The target is a flagella cluster protein, or possibly one domain of it. Its binding site spans a short helix, the strand that follows and nearby loops, and the binder is a nanobody of 119 residues.

Target sequence: MATLDIDPRFDVHEYRSSLKLLRQDDASMTLSNREELACPACDRQFDRLFVSEEPEVTFASAPSGPICIARTDEQVLVLTHESPA

Starting binder: QVQLAETGGGLVQPGGARTLSCAASESNSPIVAMGWYRQAPGKPRELVAEIWIGGRAKYGDSLKGRFTISRDNAANTVNLQMNNLAPEDTALYYCNAFVWDDDDNYDYWGQGTQVTVSS

Predicted starting complex, target first:
């Protein structure tokens, strides 16, 4: 089980066949984990990855399941996990 | 199925410049990434540049900032501006398009356009 590599930065080009693009704008992307990639923060499989190059990130609502946050010098990453039923 | 048409190859003198262009046919699913790969005689194919639909670009390690990729999403066209060309840039340059279609992903390739750098 491979862990998403974010050191020194997350590079979407290395994950194009593993992460499906769901949404994007100039400074952010939302991607779906289509393989069994592990979260760099908790080592469990994540569901979606949100990546932002902006210094502040806000959300109108929280996901229903656990979330992990990671950051690099230039990126904030939010990884969601499935909720237990 | 995506069909790719490359243009812009040819003979160029060292230090010169050239723009490669590639147009993709219509696709039912968004073309997530387009790019250029190259293959010199006796060498494996290598990444030159890739650009995502949102404008994020990656370049091959050996290019040292001499090449610039750009993309027109409305026209499904990708361009590669090549500057300060050297003999080691001589290769067959392939356009690539990458697509997610539901749960599957696909790479499509052009036939290639030759760039030859010689005095």
């Amino acid at each position: 089980m491979a862990t998403l590599d974010i050191d020194p930065r997350f590079d979407v080009h290395e994950y194009r066949s593993s992460l499906k693009l769901l949404r994007q704008d100039d400074a952010s992307m939302t991607l779906s984990n289509r393989e069994e990639l592990a979260c760099p923060a908790c080592d469990r499989q994540f569901d979606r990855l949100f990546v932002s190059e902006e210094p502040e990130v806000t959300f109108a609502s929280a996901p229903s399941g656990p979330i992990c946050i990671a950051r690099t010098d230039e990126q904030v990453l939010v990884l969601t996990h499935e909720s237990p039923a | 199925q995506v069909q790719l048409a490359e243009t812009g190859g040819g003979l160029v003198q060292p230090g010169g410049a050239r723009t490669l262009s590639c147009a993709a046919s219509e696709s039912n699913s968004p073309i997530v990434a387009m790019g250029w790969y190259r293959q010199a005689p006796g060498k494996p194919r290598e990444l030159v540049a890739e650009i995502w639909i949102g404008g994020r670009a990656k370049y091959g390690d050996s290019l040292k900032g001499r090449f610039t990729i750009s993309r027109d999403n409305a026209a499904n066209t990708v361009n590669l501006q090549m500057n300060n060309l050297a003999p080691e840039d001589t290769a067959l340059y392939y356009c690539n398009a990458f697509v997610w279609d539901d749960d599957d992903n696909y790479d499509y390739w052009g036939q290639g356009t030759q760039v030859t750098v010689s005095s």

Residues are numbered sequentially along each chain, without an antibody numbering scheme. At the outset, the binder's CDR2 loop lies around target His13, while CDR3 runs along target Arg16 to Lys20 and reaches Arg34. All structures and binding outcomes here are computed, and none has been tested experimentally.

Each design makes one substitution in the baseline, the best binder so far, which changes only when a design beats it.

## Design 1: Ile53

Problem: Binder Ile53, in CDR2, only grazes target Leu21 and Gln24. With tyrosine in its place, do we lose predicted affinity?

Solution: No, predicted affinity is kept, and the baseline stands. The ring packs against Leu21 and Gln24, but binder Trp52 loses target Leu31, perhaps cancelling the gain.

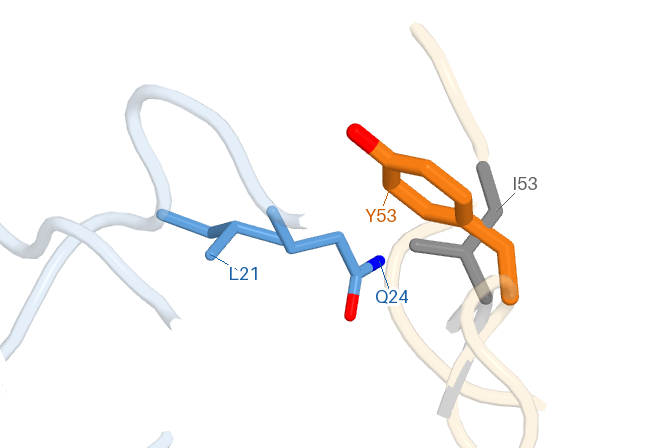
Tyrosine (orange) in place of Ile53 (gray), with target Leu21 and Gln24 (blue). Here and below, any dashes link polar atoms that lie close in one sampled model; only those that persist from model to model count as bonds in the text.

## Design 2: Asn105

Problem: Binder Asn105, in CDR3, rests on target Ser17 and hydrogen-bonds to its backbone. With aspartate in its place, is the variant predicted to bind more tightly?

Solution: No, far less tightly, and no reliable pose emerges. Aspartate lacks the amide's hydrogen-bond donor and adds charge to an already acidic loop, either of which could be responsible.

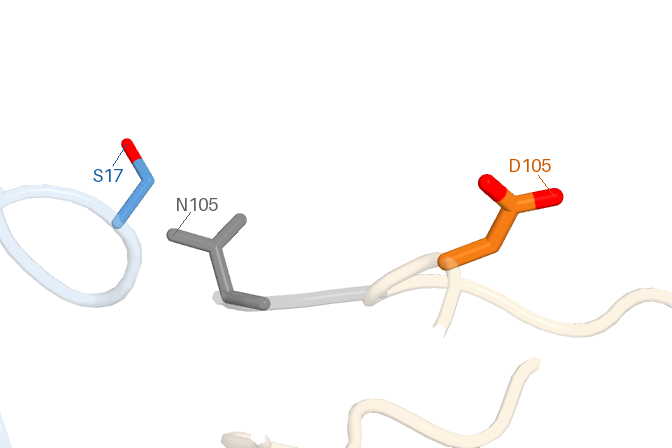
Aspartate in place of Asn105, overlaid on the earlier pose, with target Ser17.

## Design 3: Trp52

Problem: Binder Trp52, in CDR2, touches target Val12, His13, Arg16, Leu21 and Leu31, and hydrogen-bonds to His13. Comment on whether tyrosine in its place favours or disfavours predicted binding.

Solution: It favours predicted binding, and Tyr52 enters the baseline. Tyrosine keeps only the packing against Val12, His13 and Arg16, so the contacts do not explain the gain. A smaller aromatic ring may sit more comfortably against the helix.

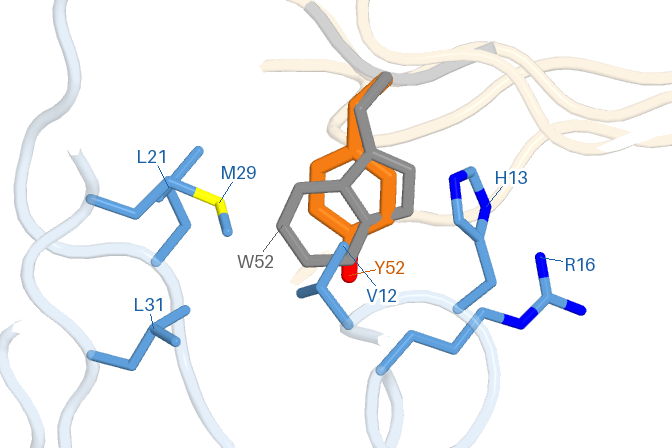
Tyrosine in place of Trp52, with target Val12, His13, Arg16, Leu21 and Leu31.

## Design 4: Asp104

Problem: Binder Asp104, in CDR3, has no lasting contact with the target. Rate glycine in its place: helps, hurts, or neutral?

Solution: It hurts predicted binding badly, leaving no dependable pose. No lost contact accounts for this, though glycine's flexibility might unsettle this version of the loop.

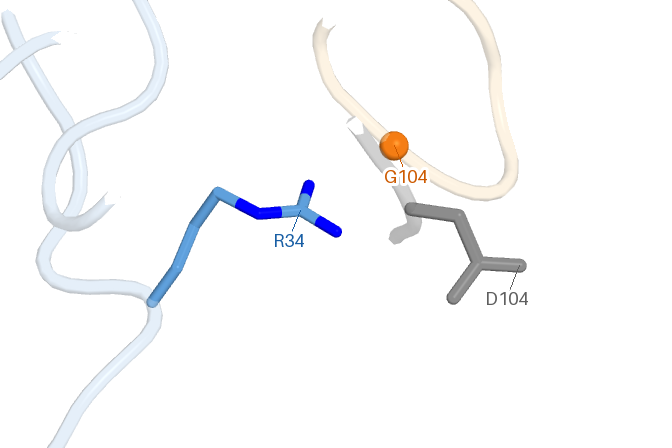
Glycine in place of Asp104, with target Arg34.

## Design 5: Ile53

Problem: Binder Ile53 still just brushes target Leu21 and Gln24. True or false: asparagine in its place would cost some predicted binding.

Solution: True, much of the predicted binding is lost, and the pose becomes uncertain. Since tyrosine is tolerated here, the position may need a sizeable, largely nonpolar side chain near Leu21.

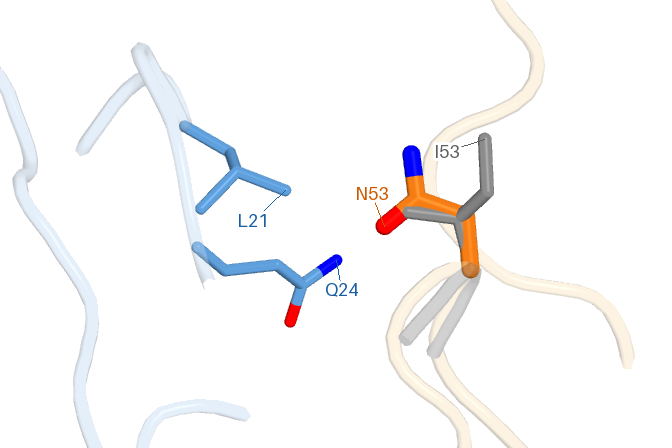
Asparagine in place of Ile53, overlaid on the earlier pose, with target Leu21 and Gln24.

## Design 6: Glu50

Problem: Binder Glu50, in CDR2, packs against target His13 and Arg16, with a hydrogen bond to the first and a salt bridge to the second. Does leucine in its place compromise predicted binding?

Solution: Yes, it severely compromises predicted binding. Leucine retains only the packing on His13, and the binder shifts, trading several contacts elsewhere. The carboxylate probably anchors the pose through polar bonds that leucine cannot make.

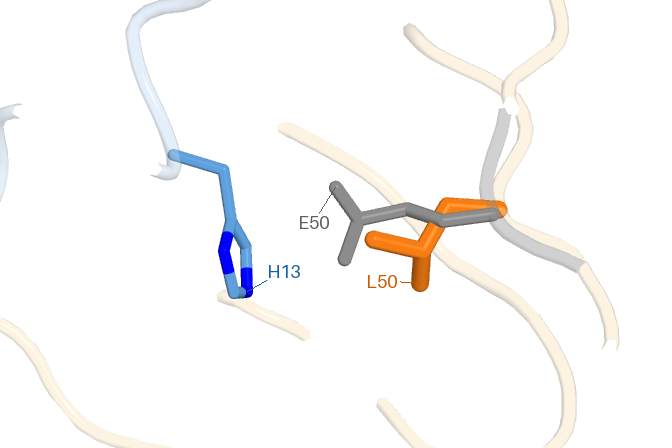
Leucine in place of Glu50, with the old binder overlaid on the new pose and target His13 shown.

## Design 7: Trp100

Problem: Binder Trp100, in CDR3, lies against target Ser17, Leu19, Lys20 and Arg34 and hydrogen-bonds to the Arg16 backbone. With glutamine in its place, do we lose predicted affinity?

Solution: No, we gain predicted affinity, and Gln100 joins the baseline. Glutamine packs on Lys20 and hydrogen-bonds to the backbone of Arg16, Leu19 and Leu21. Its amide both donates and accepts, which likely suits exposed backbone better than a bulky ring does.

Nearby, binder Asp102 swaps its backbone bond to Lys20 for a salt bridge, and the Asp101 backbone reaches target Arg34. Binder Ile53 settles against Gln24, while Tyr52 leaves Arg16 and Phe98 leaves Ser17.

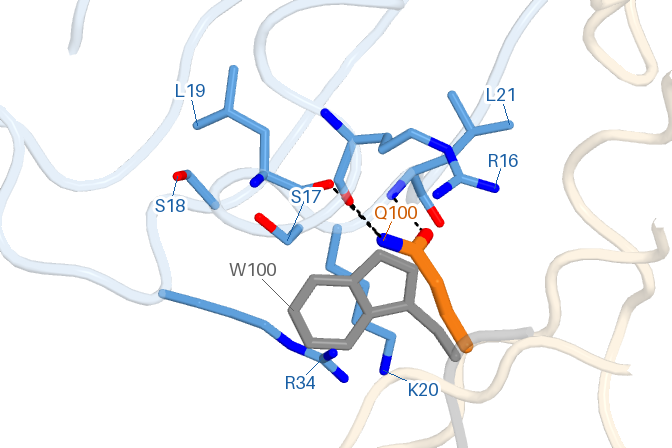
Glutamine in place of Trp100, with target Arg16 through Leu21 and Arg34.

## Design 8: Arg56

Problem: Binder Arg56, in CDR2, touches target Met29, forms a salt bridge with target Glu53 and bonds to His13 through its backbone. With serine in its place, is the variant predicted to bind more tightly?

Solution: Yes, more tightly, so Ser56 is carried forward. Serine gives up Met29 and Glu53, keeps the backbone bond and adds a side-chain hydrogen bond to His13. That short-range bond may be worth more than a salt bridge from a long, flexible side chain.

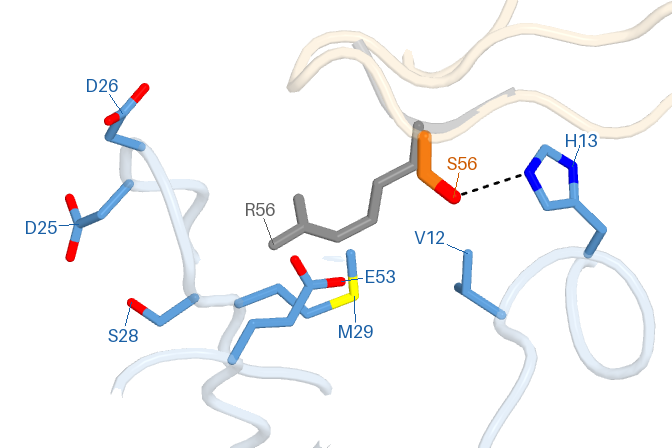
Serine in place of Arg56, with target residues including His13, Met29 and Glu53.

## Design 9: Asn105

Problem: Binder Asn105 now hydrogen-bonds to target Arg34 as well as the Ser17 backbone. Comment on whether arginine in its place favours or disfavours predicted binding.

Solution: It disfavours predicted binding. Arginine holds on to Ser17 but brings positive charge close to Arg34, which also loses its bond to binder Asp101. Repulsion is a likely cause, and given the aspartate result, the position seems to prefer an uncharged amide.

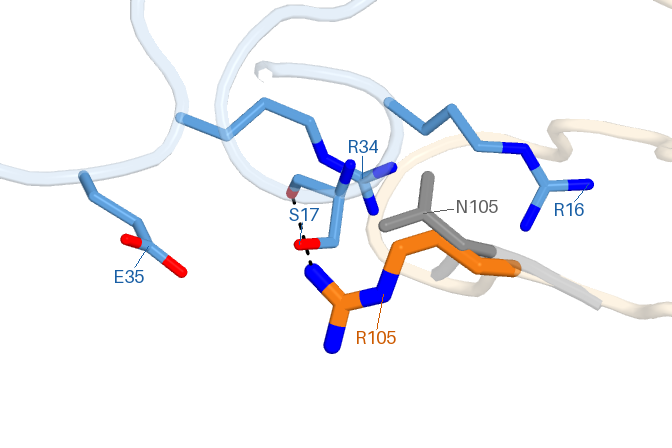
Arginine in place of Asn105, with target Arg16, Ser17, Arg34 and Glu35.

## Design 10: Glu50

Problem: With Gln100 and Ser56 present, binder Glu50 keeps its bonds to target His13 and Arg16. Rate leucine in its place on this baseline: helps, hurts, or neutral?

Solution: It again hurts predicted binding greatly. Leucine hardly reaches either residue, and binder Asp104 loses its backbone bond to target Arg34. Binder Tyr52 regains Arg16, but packing apparently cannot replace the carboxylate.

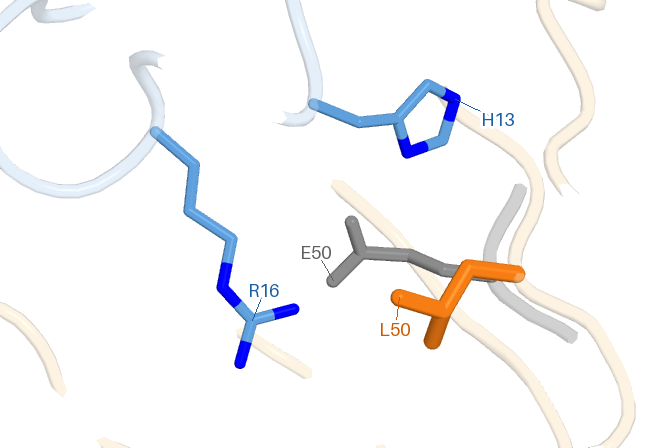
Leucine in place of Glu50, with target His13 and Arg16.

## Design 11: Phe98

Problem: Binder Phe98, in CDR3, rests against target Arg16. True or false: tryptophan in its place would cost some predicted binding.

Solution: True, the predicted loss is large. Tryptophan additionally reaches Val12 and Leu21, but binder Ser56 loses its bonding to His13 and Ile53 leaves Gln24. The larger ring may wedge CDR2 away from the target.

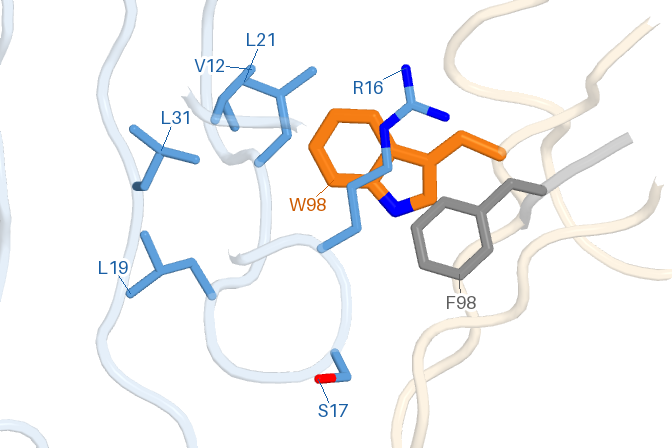
Tryptophan in place of Phe98, with target residues including Val12, Arg16 and Leu21.

## Design 12: Asp104

Problem: The backbone of binder Asp104 now hydrogen-bonds to target Arg34. Does glycine in its place compromise predicted binding on this baseline?

Solution: No, it is predicted to match the baseline, which stays. Glycine keeps the bond, although binder Asp102 loses its own to Arg34. The contrast with design 4 suggests that the loop, now better attached through Gln100, can tolerate extra flexibility.

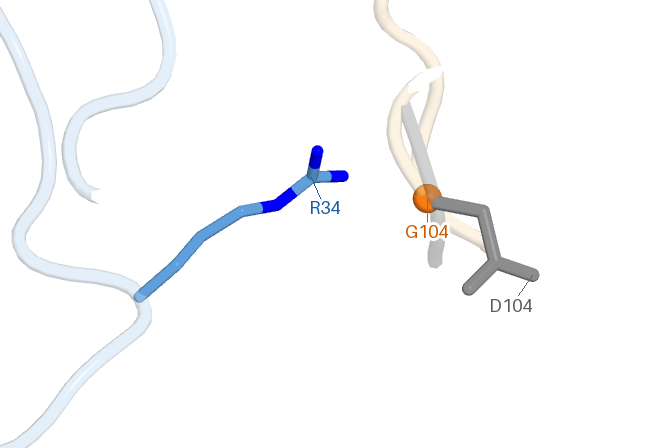
Glycine in place of Asp104, with target Arg34.

## Design 13: Asp101

Problem: Binder Asp101, in CDR3, also holds target Arg34 through its backbone. With serine in its place, do we lose predicted affinity?

Solution: No, predicted affinity holds level, and Asp101 stays. Serine makes the same backbone bond, so the acidic side chain appears dispensable.

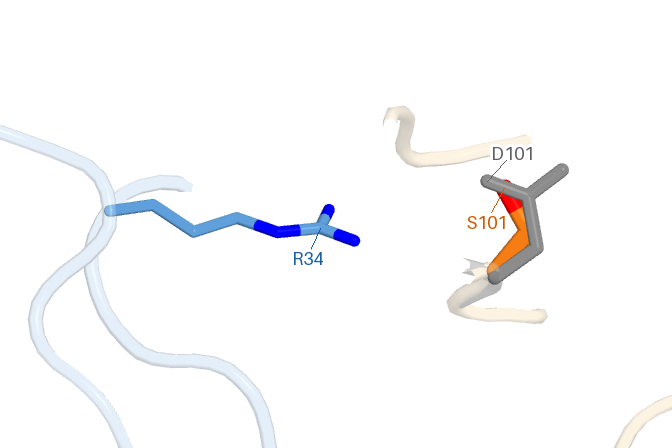
Serine in place of Asp101, with target Arg34.

## Design 14: Ala57

Problem: Binder Ala57, in CDR2, makes only glancing contact with target His13. With threonine in its place, is the variant predicted to bind more tightly?

Solution: No, about as tightly, so alanine remains. Threonine forms a backbone hydrogen bond to His13, but this seems to add little to an already well-held residue.

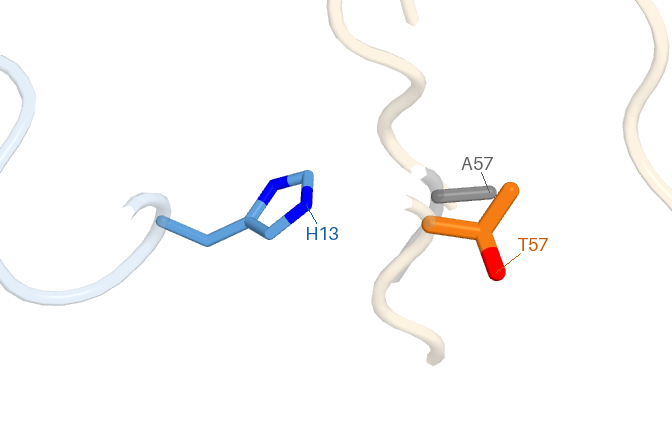
Threonine in place of Ala57, with target His13.

## Design 15: Asp104

Problem: Binder Asp104 meets target Arg34 through its backbone alone. Comment on whether glutamate in its place favours or disfavours predicted binding.

Solution: It is predicted to do neither, and the baseline is unchanged. The backbone bond persists, as with glycine, suggesting that this side chain matters little in the present loop.

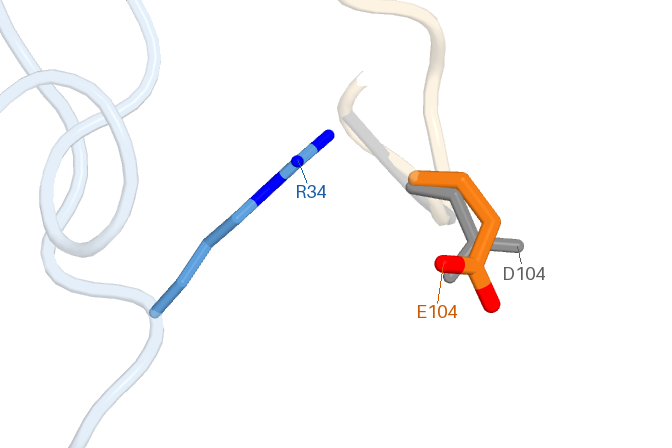
Glutamate in place of Asp104, with target Arg34.

## Design 16: Tyr52

Problem: Binder Tyr52 lies against target Val12 and His13. Rate leucine in its place: helps, hurts, or neutral?

Solution: It hurts predicted binding sharply. Leucine touches the same residues, and only binder Ile53's contact with Gln24 disappears, which hardly explains so large a drop. A flat aromatic face, which tryptophan also offers, may fit here better than a branched chain.

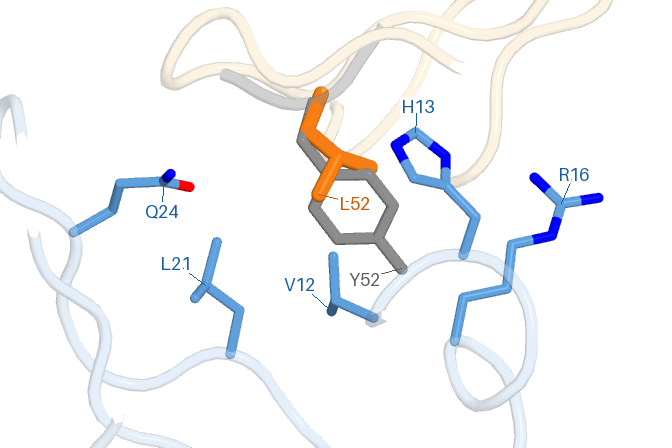
Leucine in place of Tyr52, with target Val12, His13, Arg16, Leu21 and Gln24.

## Design 17: Ala57

Problem: Binder Ala57 skims target His13. True or false: asparagine in its place would cost some predicted binding.

Solution: False; predicted binding is retained, without displacing the baseline. Asparagine also just skims His13, so its amide seems to find no partner. Elsewhere, binder Asn105 gains packing on target Ser17.

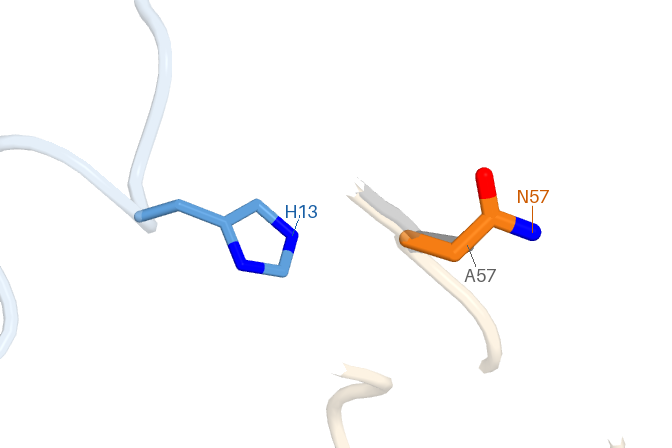
Asparagine in place of Ala57, with target His13.

## Design 18: Ala57

Problem: Glutamine is longer than asparagine. In place of binder Ala57, at the fringe of target His13, does it compromise predicted binding?

Solution: No, it matches the baseline in the prediction, and Ala57 stays. Contact with His13 remains marginal. With threonine and asparagine also neutral, this side chain probably points away from the interface.

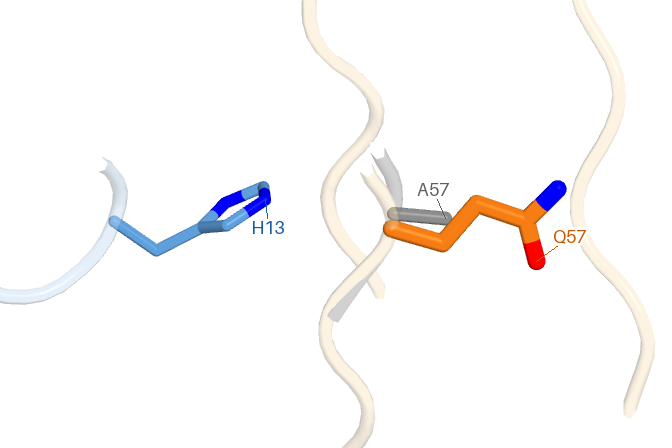
Glutamine in place of Ala57, with target His13.

## Design 19: Val32

Problem: Binder Val32, in CDR1, packs against target Leu21. With phenylalanine in its place, do we lose predicted affinity?

Solution: Yes, predicted affinity falls steeply, and no convincing pose is found. The ring may be too large for the space valine fills, though without a pose this is conjecture.

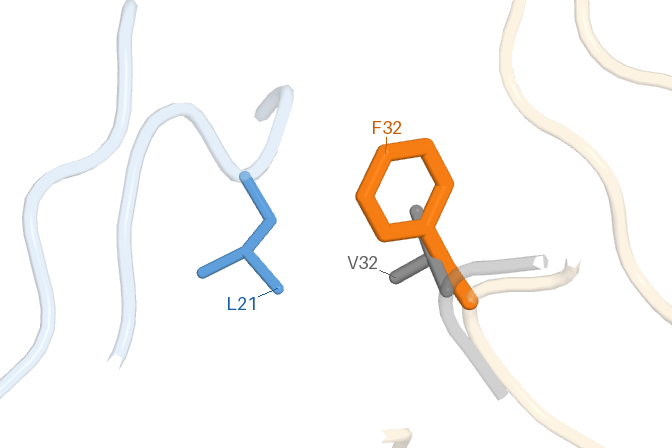
Phenylalanine in place of Val32, with target Leu21.

## What the target wants

The best binder is design 8, which carries tyrosine in place of Trp52, serine in place of Arg56 and glutamine in place of Trp100. It is predicted to bind far better than the starting nanobody, with a confidently modelled interface.

Final binder: QVQLAETGGGLVQPGGARTLSCAASESNSPIVAMGWYRQAPGKPRELVAEIYIGGSAKYGDSLKGRFTISRDNAANTVNLQMNNLAPEDTALYYCNAFVQDDDDNYDYWGQGTQVTVSS

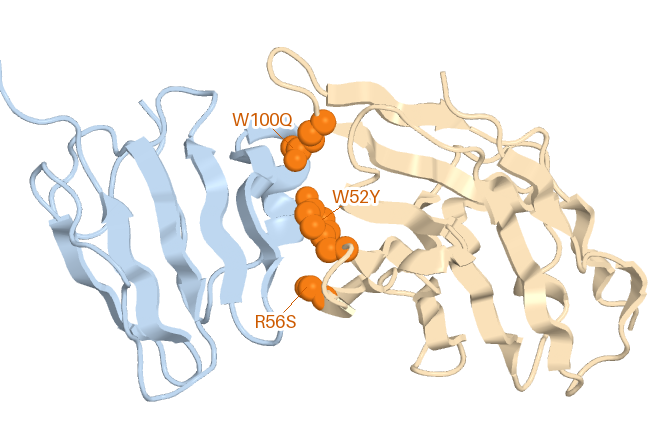
The final complex, with the target pale blue, the binder pale orange and the changed side chains as orange spheres.

Against the target's helix, the predictions favour an acidic binder Glu50 for His13 and Arg16, an aromatic Tyr52 on Val12 and His13, and a small polar Ser56 beside His13. Binder Phe98 rests on Arg16, while Lys58 and Asp107, neither of them varied, form salt bridges with target Glu14 and Arg16 respectively.

Along the strand, they favour uncharged amides at binder positions 100 and 105 to pair with exposed target backbone. Binder Val32 suits target Leu21, and position 53 accepts isoleucine or tyrosine beside Gln24. Binder Asp102 pairs with target Lys20, and Arg34 is held largely by CDR3 backbone. In the final setting, positions 57, 101 and 104 tolerate the substitutions tried.

The predictions argue against leucine at binder position 50 or 52, asparagine at 53, either charge at 105, and extra bulk at 32 or 98. On this surface, well-placed polar groups appear to count for more than larger side chains.